Nanobody variants against Wolbachia octanoyltransferase

The starting design is a 115-residue nanobody (VHH) that rests its three CDRs on a loop-rich surface of the octanoyltransferase from Wolbachia pipientis wMel. All structures and binding effects described here are computed predictions, not laboratory measurements.

Target sequence: MTEWLISNQLIDYNCAVKSMEEKIQQIHNNSADELVWLLQHPPLYTAGISATADDIVEKLFPIYKTGRGGKHTYHGPGQRIIYLMLNLKKRNKCDIKLYIRDLSKWIINVLKQFNILGEFREDRIGIWVNHNGVEKKIAAFGIRLRKWVTYHGIALNVFPDLSHYKGIIPCGLQGYGVTSMEELGVKVPLSELDDILKKEFYKIF

Starting binder: QLQLVESGGGLVQAGGSMRLSCAASRNIGNYIMGWHRQAPGKQRELVAKIIDQYAYYADSVKGRFTISRDNTKNTVYLQMNSLKVEDTAVYYCAAVDLNTGKDYWGQGTQVTVSS

Numbering runs sequentially along each chain, without an antibody scheme. The binder's Ile32 (CDR1), Ile51 (CDR2) and Leu98 (CDR3) gather around target Pro77. Ile51 also meets target Pro43, while Leu98 lies against target Leu10 and hydrogen-bonds through its backbone to target Gln40. In CDR2, binder Lys49 forms a salt bridge with target Asp161 and a hydrogen bond with His164. In CDR3, binder Asn99 pairs backbone to backbone with target Leu190, and binder Thr100 sits on target Pro189.

Each candidate is made from and compared with the parent sequence, meaning the best design up to that point.

1. Introduced into the binder, T100I gives a predicted affinity that is severely compromised. Threonine rests on target Pro189, and isoleucine replaces its hydroxyl with a larger hydrocarbon group. No reliable binding position emerges, so either the bulk or the lost polarity could be responsible. The parent sequence stands.

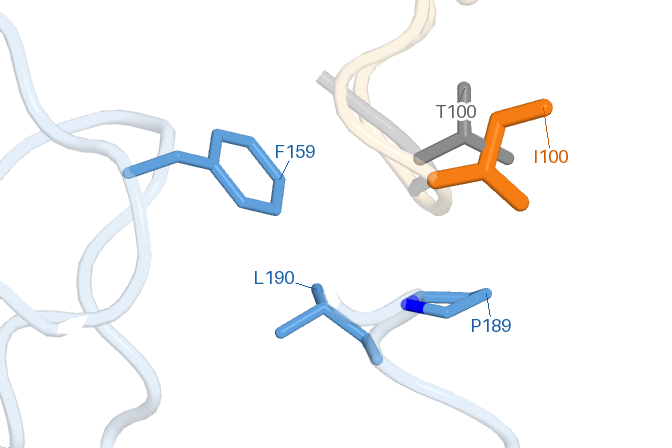
T100I near target Phe159, Pro189 and Leu190, with the old side chain gray, the new one orange and target residues blue. Here and below, any dashes link polar atoms that lie close in one sampled model; the text counts only contacts that most of the models share.

2. If the binder undergoes D52I, its complex with the target is expected to form much less readily. This CDR2 aspartate only grazes target Leu10 and Pro42. A hydrophobic replacement might seem to suit those neighbors, yet the candidate cannot be placed with confidence. The contacts do not explain why, and the mutation is dropped.

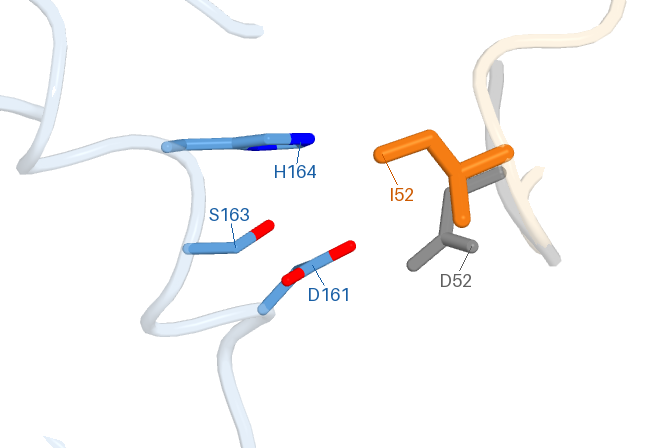
D52I with the old binder overlaid on the new pose, beside target Asp161, Ser163 and His164.

3. Swapping in K49Y is predicted to leave the nanobody a far weaker binder. Tyrosine has no positive charge to replace lysine's salt bridge with target Asp161, and the hydrogen bond to target His164 is also at risk. The pose becomes uncertain, suggesting that this polar pairing anchors the interface. Binder Lys49 stays.

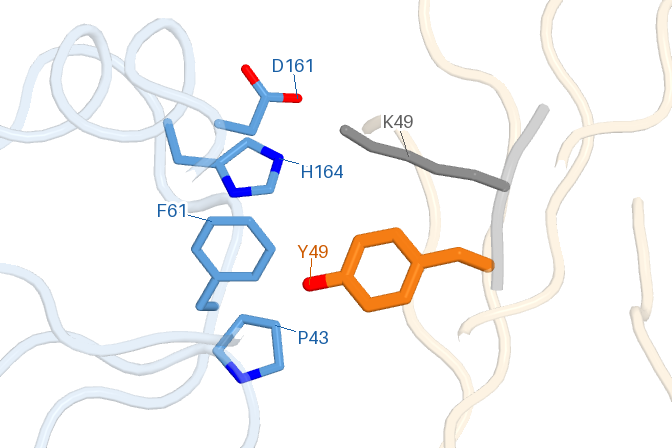
K49Y among target Pro43, Phe61, Asp161 and His164.

4. With D97I in the binder, computed affinity falls sharply. The CDR3 aspartate hardly reaches target Phe159, and the isoleucine variant has no dependable pose. So slight a contact cannot readily account for the loss; the aspartate may instead help shape its own loop. It is retained.

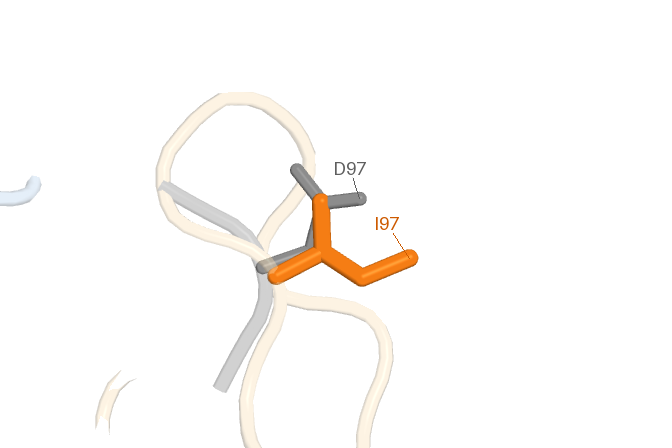
D97I, with no target residue close enough to be drawn.

5. If the binder undergoes L98V+N99S+G101R, the complex is predicted to form more readily. Glycine barely meets target Phe159, whereas arginine lies against that ring and forms a salt bridge with target Glu182. Binder Val98 gives up target Leu10 but keeps Pro77 and the bond to Gln40, and binder Ser99 preserves the backbone pairing with target Leu190. Elsewhere, binder Tyr54 gains target Pro43 and Phe61. The new charge pair plausibly helps, although this candidate cannot separate the mutations. All three enter the parent sequence.

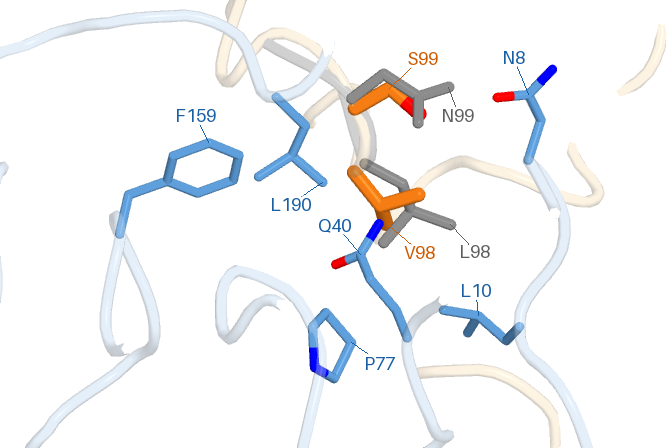
L98V+N99S with target Leu10, Gln40, Pro77, Phe159 and Leu190.

6. Swapping in N30D+R101L leaves a much weaker binder in the prediction. Binder Asn30 donates a hydrogen bond to the backbone of target Asn8, a role the aspartate side chain is ill suited to, and leucine cannot replace arginine's pairing with target Glu182. Either change could underlie the unreliable pose. Neither is kept.

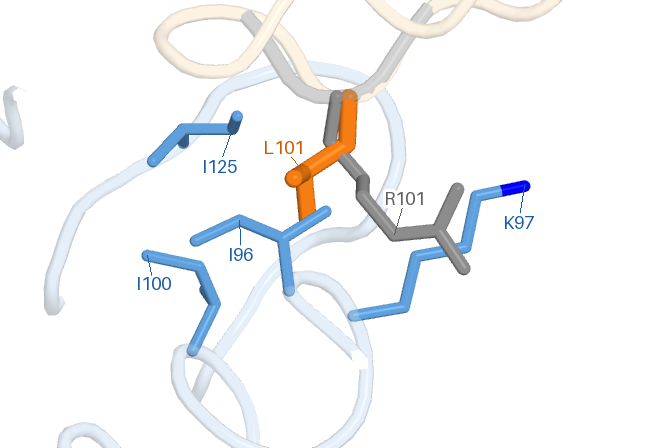
R101L with the old binder overlaid on the new pose, near target Ile96, Lys97, Ile100 and Ile125.

7. Introduced together, D52G+R101L give a modelled affinity that is greatly reduced. Glycine removes the side chain now resting on target Pro42, while leucine again removes the charge facing target Glu182. No convincing complex results, and the two effects cannot be told apart. The parent sequence is unchanged.

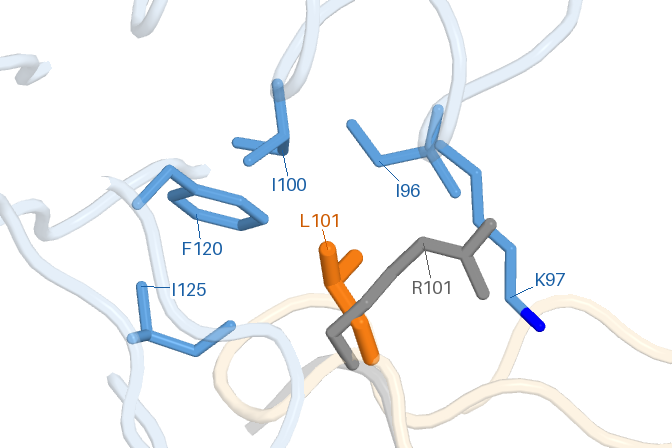
R101L with the old binder overlaid on the new pose, near target Ile96, Lys97, Phe120 and Ile125.

8. If the binder undergoes D52L+Y56T, the complex is expected to form about as readily. Leucine keeps target Pro42 and adds Leu10, while threonine touches target Phe61 in place of tyrosine's contact with Leu60. Binder Ile51 also reaches target Leu10. However, binder Lys49 loses its bond to target His164, binder Thr100 leaves target Pro189, and binder Arg101 approaches the like charge of target Lys187. Gains and losses may cancel, and the pair is not adopted.

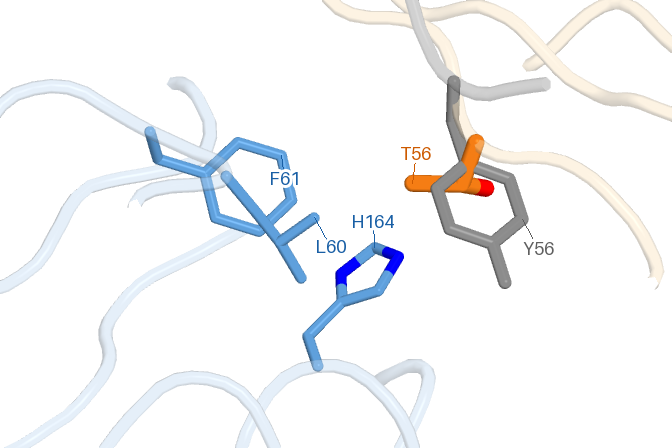
Y56T beside target Leu60, Phe61 and His164.

9. Swapping in I51D is predicted to make the nanobody a far weaker binder. Isoleucine covers target Pro43 and Pro77, whose nonpolar rings offer a carboxylate nothing in return for shedding water. That mismatch probably explains why no trustworthy pose is found. The mutation is discarded.

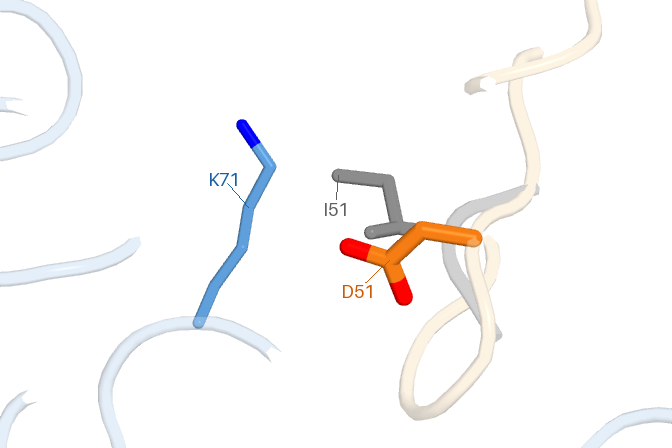
I51D with the old binder overlaid on the new pose, near target Lys71.

10. Introduced into the binder, I32Y+D52L gives a predicted affinity that is improved. Tyrosine keeps isoleucine's contact with target Pro77 and extends to His164. Leucine spans target Leu10 and Pro42, where aspartate lies against only the proline. Binder Ile51 also gains target Leu10, and binder Tyr54 trades target Phe61 for Pro42. Fuller coverage of this largely nonpolar patch is a likely reason, though neither mutation is tested alone. Both join the parent sequence.

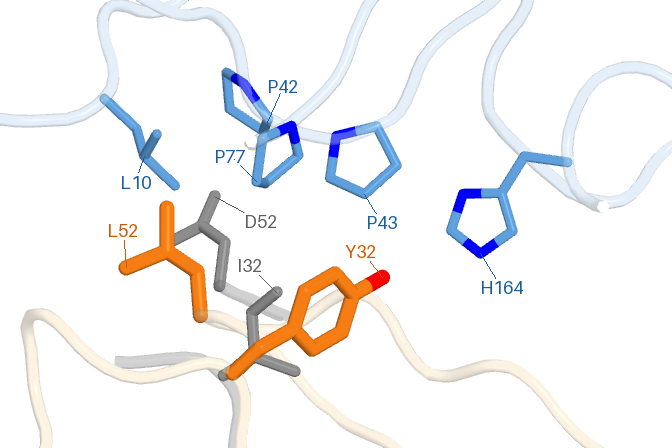
I32Y+D52L with target Leu10, Pro42, Pro43, Pro77 and His164.

11. If the binder undergoes N30S+Y56L+T100L, the modelled complex forms far less readily. Binder Asn30 now only brushes target Asn8, but binder Tyr56 lies against target Leu60, Phe61, His164 and Lys166 and hydrogen-bonds to that lysine. A leucine side chain cannot make this bond, and the other leucine adds bulk where threonine meets target Pro189. The pose is doubtful and no single cause can be assigned. None is carried forward.

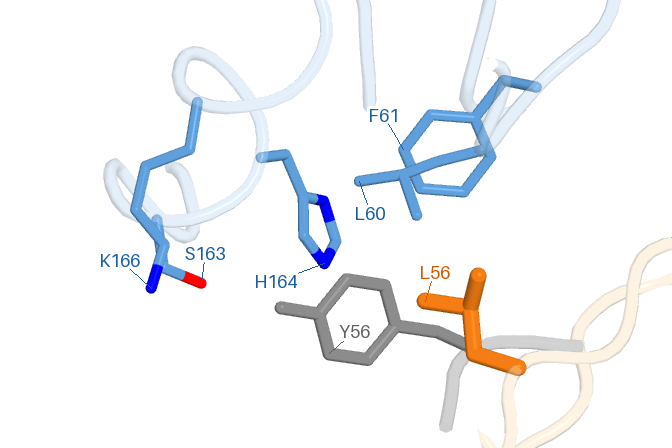
Y56L among target Leu60, Phe61, Ser163, His164 and Lys166.

12. Swapping in I51V is expected to leave the nanobody a slightly stronger binder. Isoleucine touches target Leu10, Pro43 and Pro77, while valine, one carbon smaller, keeps only Pro43. Reduced contact does not itself explain a gain, though a smaller nonpolar group may fit more easily alongside binder Tyr32 and Leu52. This candidate becomes the parent sequence.

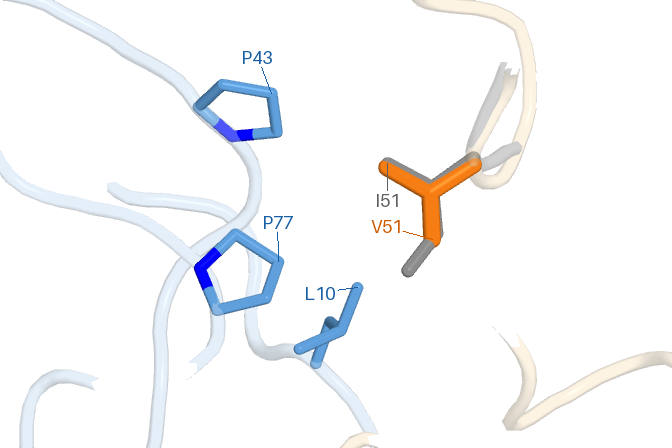
I51V with target Leu10, Pro43 and Pro77.

13. With R101F introduced, predicted affinity is badly compromised. Arginine lies along target Phe159 and Glu182 and pairs with the glutamate's charge. Phenylalanine could in principle stack on the target ring, but the candidate finds no secure placement. An aromatic group appears to be no substitute for the salt bridge, and arginine stays.

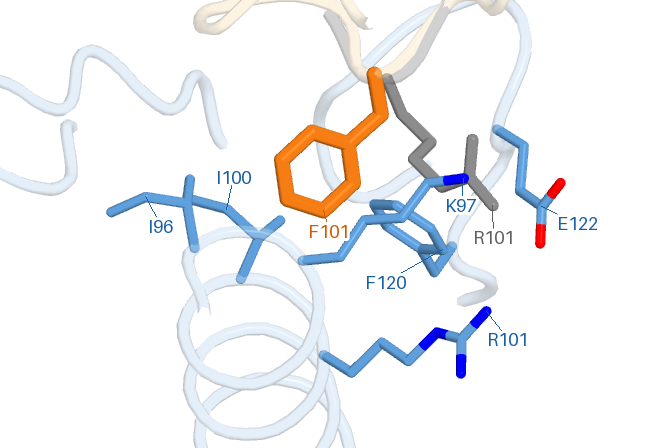
R101F with the old binder overlaid on the new pose, near target Ile96, Lys97, Phe120 and Glu122.

14. If the binder undergoes V51I+R101L, the complex is predicted to form much less readily. Replacing the valine on target Pro43 merely restores the isoleucine of candidate 10, so R101L is the sole difference from that design and accounts for most of the drop. The pose is again uncertain, probably because leucine offers nothing to target Glu182. The parent sequence holds.

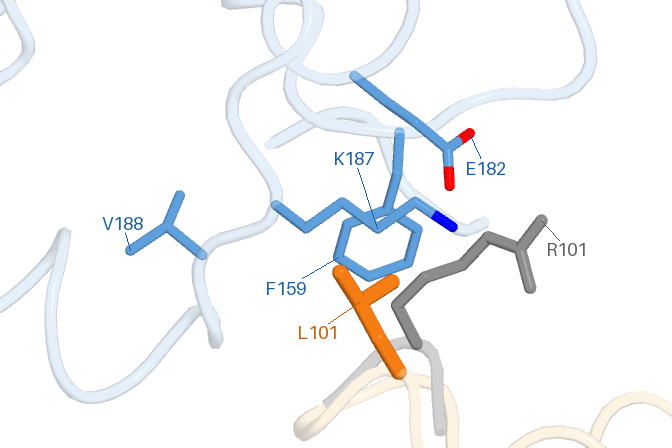
R101L near target Phe159, Glu182, Lys187 and Val188.

15. Swapping in K49A+L52V leaves a far weaker binder by computation. The nanobody adopts a different pose: alanine meets target Leu10, whereas lysine engages Asp161 and His164, and valine meets target Asp12, whereas leucine covers Leu10 and Pro42. This agrees with an anchoring role for binder Lys49, although the shorter valine may contribute. Both mutations are dropped.

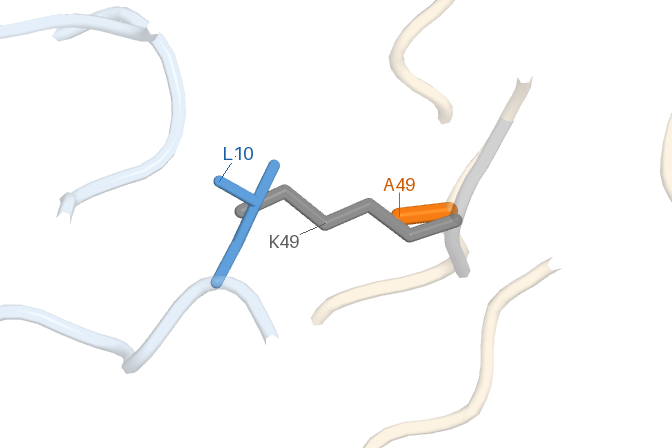
K49A with the old binder overlaid on the new pose, beside target Leu10.

16. Introduced into the binder, Y56Q gives a computed affinity that is compromised. Tyrosine contacts target Leu60, His164 and Lys166, with a hydrogen bond to the lysine. Glutamine instead touches target Phe61 and bonds to His164, and binder Lys62 loses its salt bridge with target Glu58. New hydrogen bonds from binder Asn30 to target Asn8 and Gln9 apparently do not compensate. Tyrosine remains.

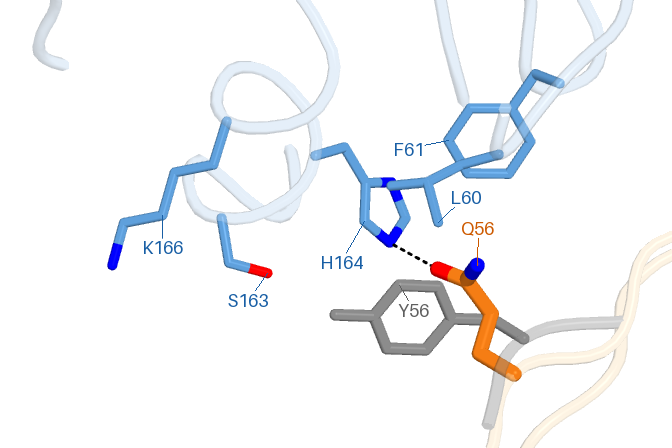
Y56Q among target Leu60, Phe61, Ser163, His164 and Lys166.

17. If the binder undergoes Y32S+L52W+Y56N, the complex is expected to form far less readily. Serine loses tyrosine's hold on target Pro77 and His164, and asparagine only skims target Leu60. Tryptophan keeps target Leu10 and Pro42 and adds Asp12. Binder Asn30 gains bonds to the target backbone, but packing is lost at binder Tyr54, Thr100 and Arg101. Removing both tyrosine rings is a plausible cause, though not an isolated one. The candidate is set aside.

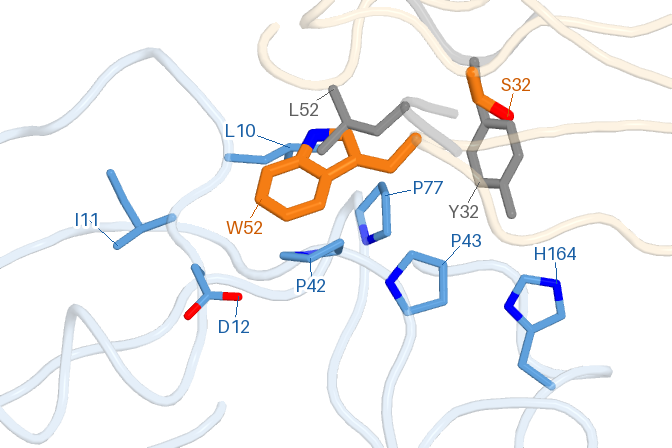
Y32S+L52W with target Leu10, Asp12, Pro42, Pro77 and His164.

18. Swapping in Y56E is predicted to leave a much weaker binder. Like glutamine, glutamate exchanges target Leu60 and Lys166 for Phe61 and a hydrogen bond to His164, but it also brings negative charge close to target Asp161. Target His164 loses its packing with binder Tyr32 and its bond from binder Lys49. Repulsion probably explains why this fares worse than Y56Q. It is not kept.

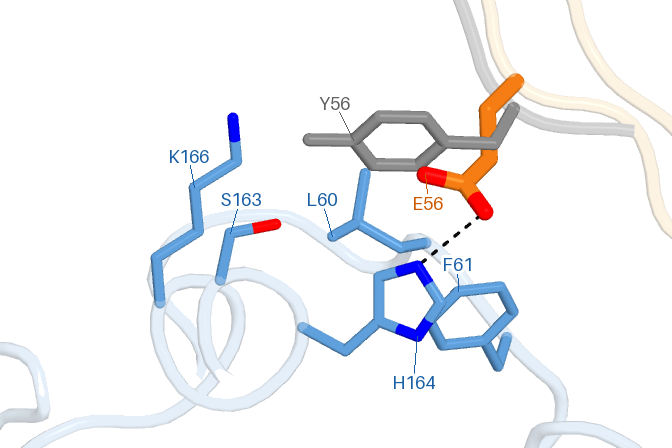
Y56E among target Leu60, Phe61, Ser163, His164 and Lys166.

19. Introduced together, Y56Q+T100V give a modelled affinity that is severely reduced. Glutamine again meets target Phe61 and His164. Valine still rests on target Pro189, while binder Tyr54 loses target Pro43. Because Y56Q alone costs less, T100V seems to add to the damage. Valine and threonine are similar in shape, which points to the hydroxyl, although the contacts reveal no role for it. Neither mutation is adopted.

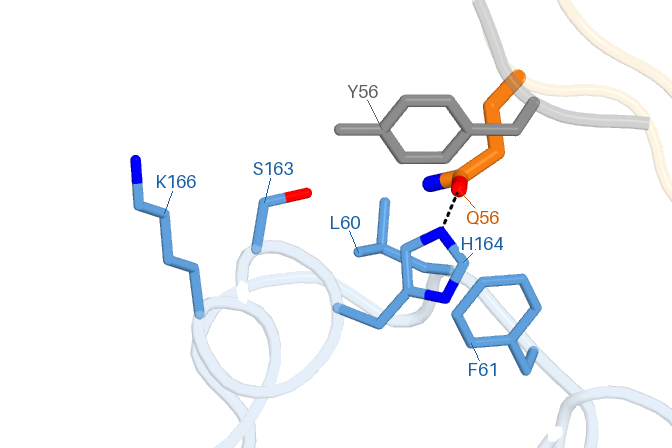
Y56Q in this candidate, beside target Leu60, Phe61, His164 and Lys166.

The best design overall is candidate 12, which carries I32Y+I51V+D52L+L98V+N99S+G101R. It is predicted to bind far better than the starting design, with a confidently modelled interface.

Final binder: QLQLVESGGGLVQAGGSMRLSCAASRNIGNYYMGWHRQAPGKQRELVAKIVLQYAYYADSVKGRFTISRDNTKNTVYLQMNSLKVEDTAVYYCAAVDVSTRKDYWGQGTQVTVSS

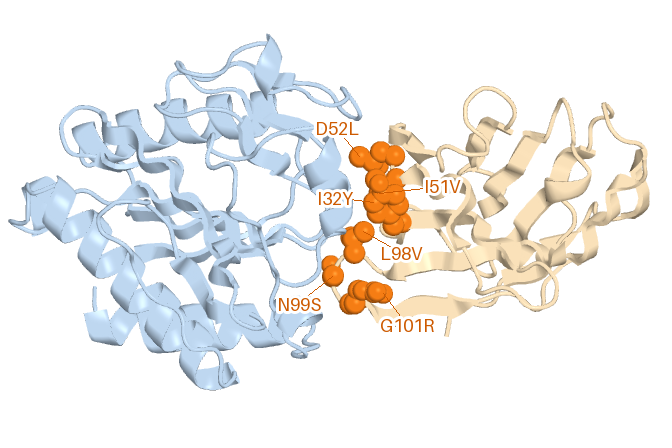
The whole final complex, with the target pale blue, the binder pale orange and side chains that differ from the start as orange spheres.

Against this target, the predictions favor a nonpolar center flanked by matched charges. Binder Tyr32, Val51, Leu52, Tyr54 and Val98 cover the target's Leu10, Pro42, Pro43, Pro62 and Pro77. Binder position 51 suits a small hydrophobic residue. Position 52 accepts leucine, but isoleucine fares poorly in the starting design, so shape may matter as much as hydrophobicity.

Around that center, the predictions favor binder Lys49 opposite target Asp161 and binder Arg101 against target Phe159 and Glu182. Binder positions 98 and 99 supply backbone hydrogen bonds to target Gln40 and Leu190 that survive smaller side chains. Threonine is preferred at binder position 100. Tyrosine is preferred at 56, where it reaches target Leu60, His164 and Lys166, although threonine there breaks even alongside D52L in an earlier parent sequence.

The changes to avoid in the binder, by these predictions, are acidic residues at 51 or 56, and hydrophobic or aromatic replacements for Lys49, Asp97, Thr100 or Arg101.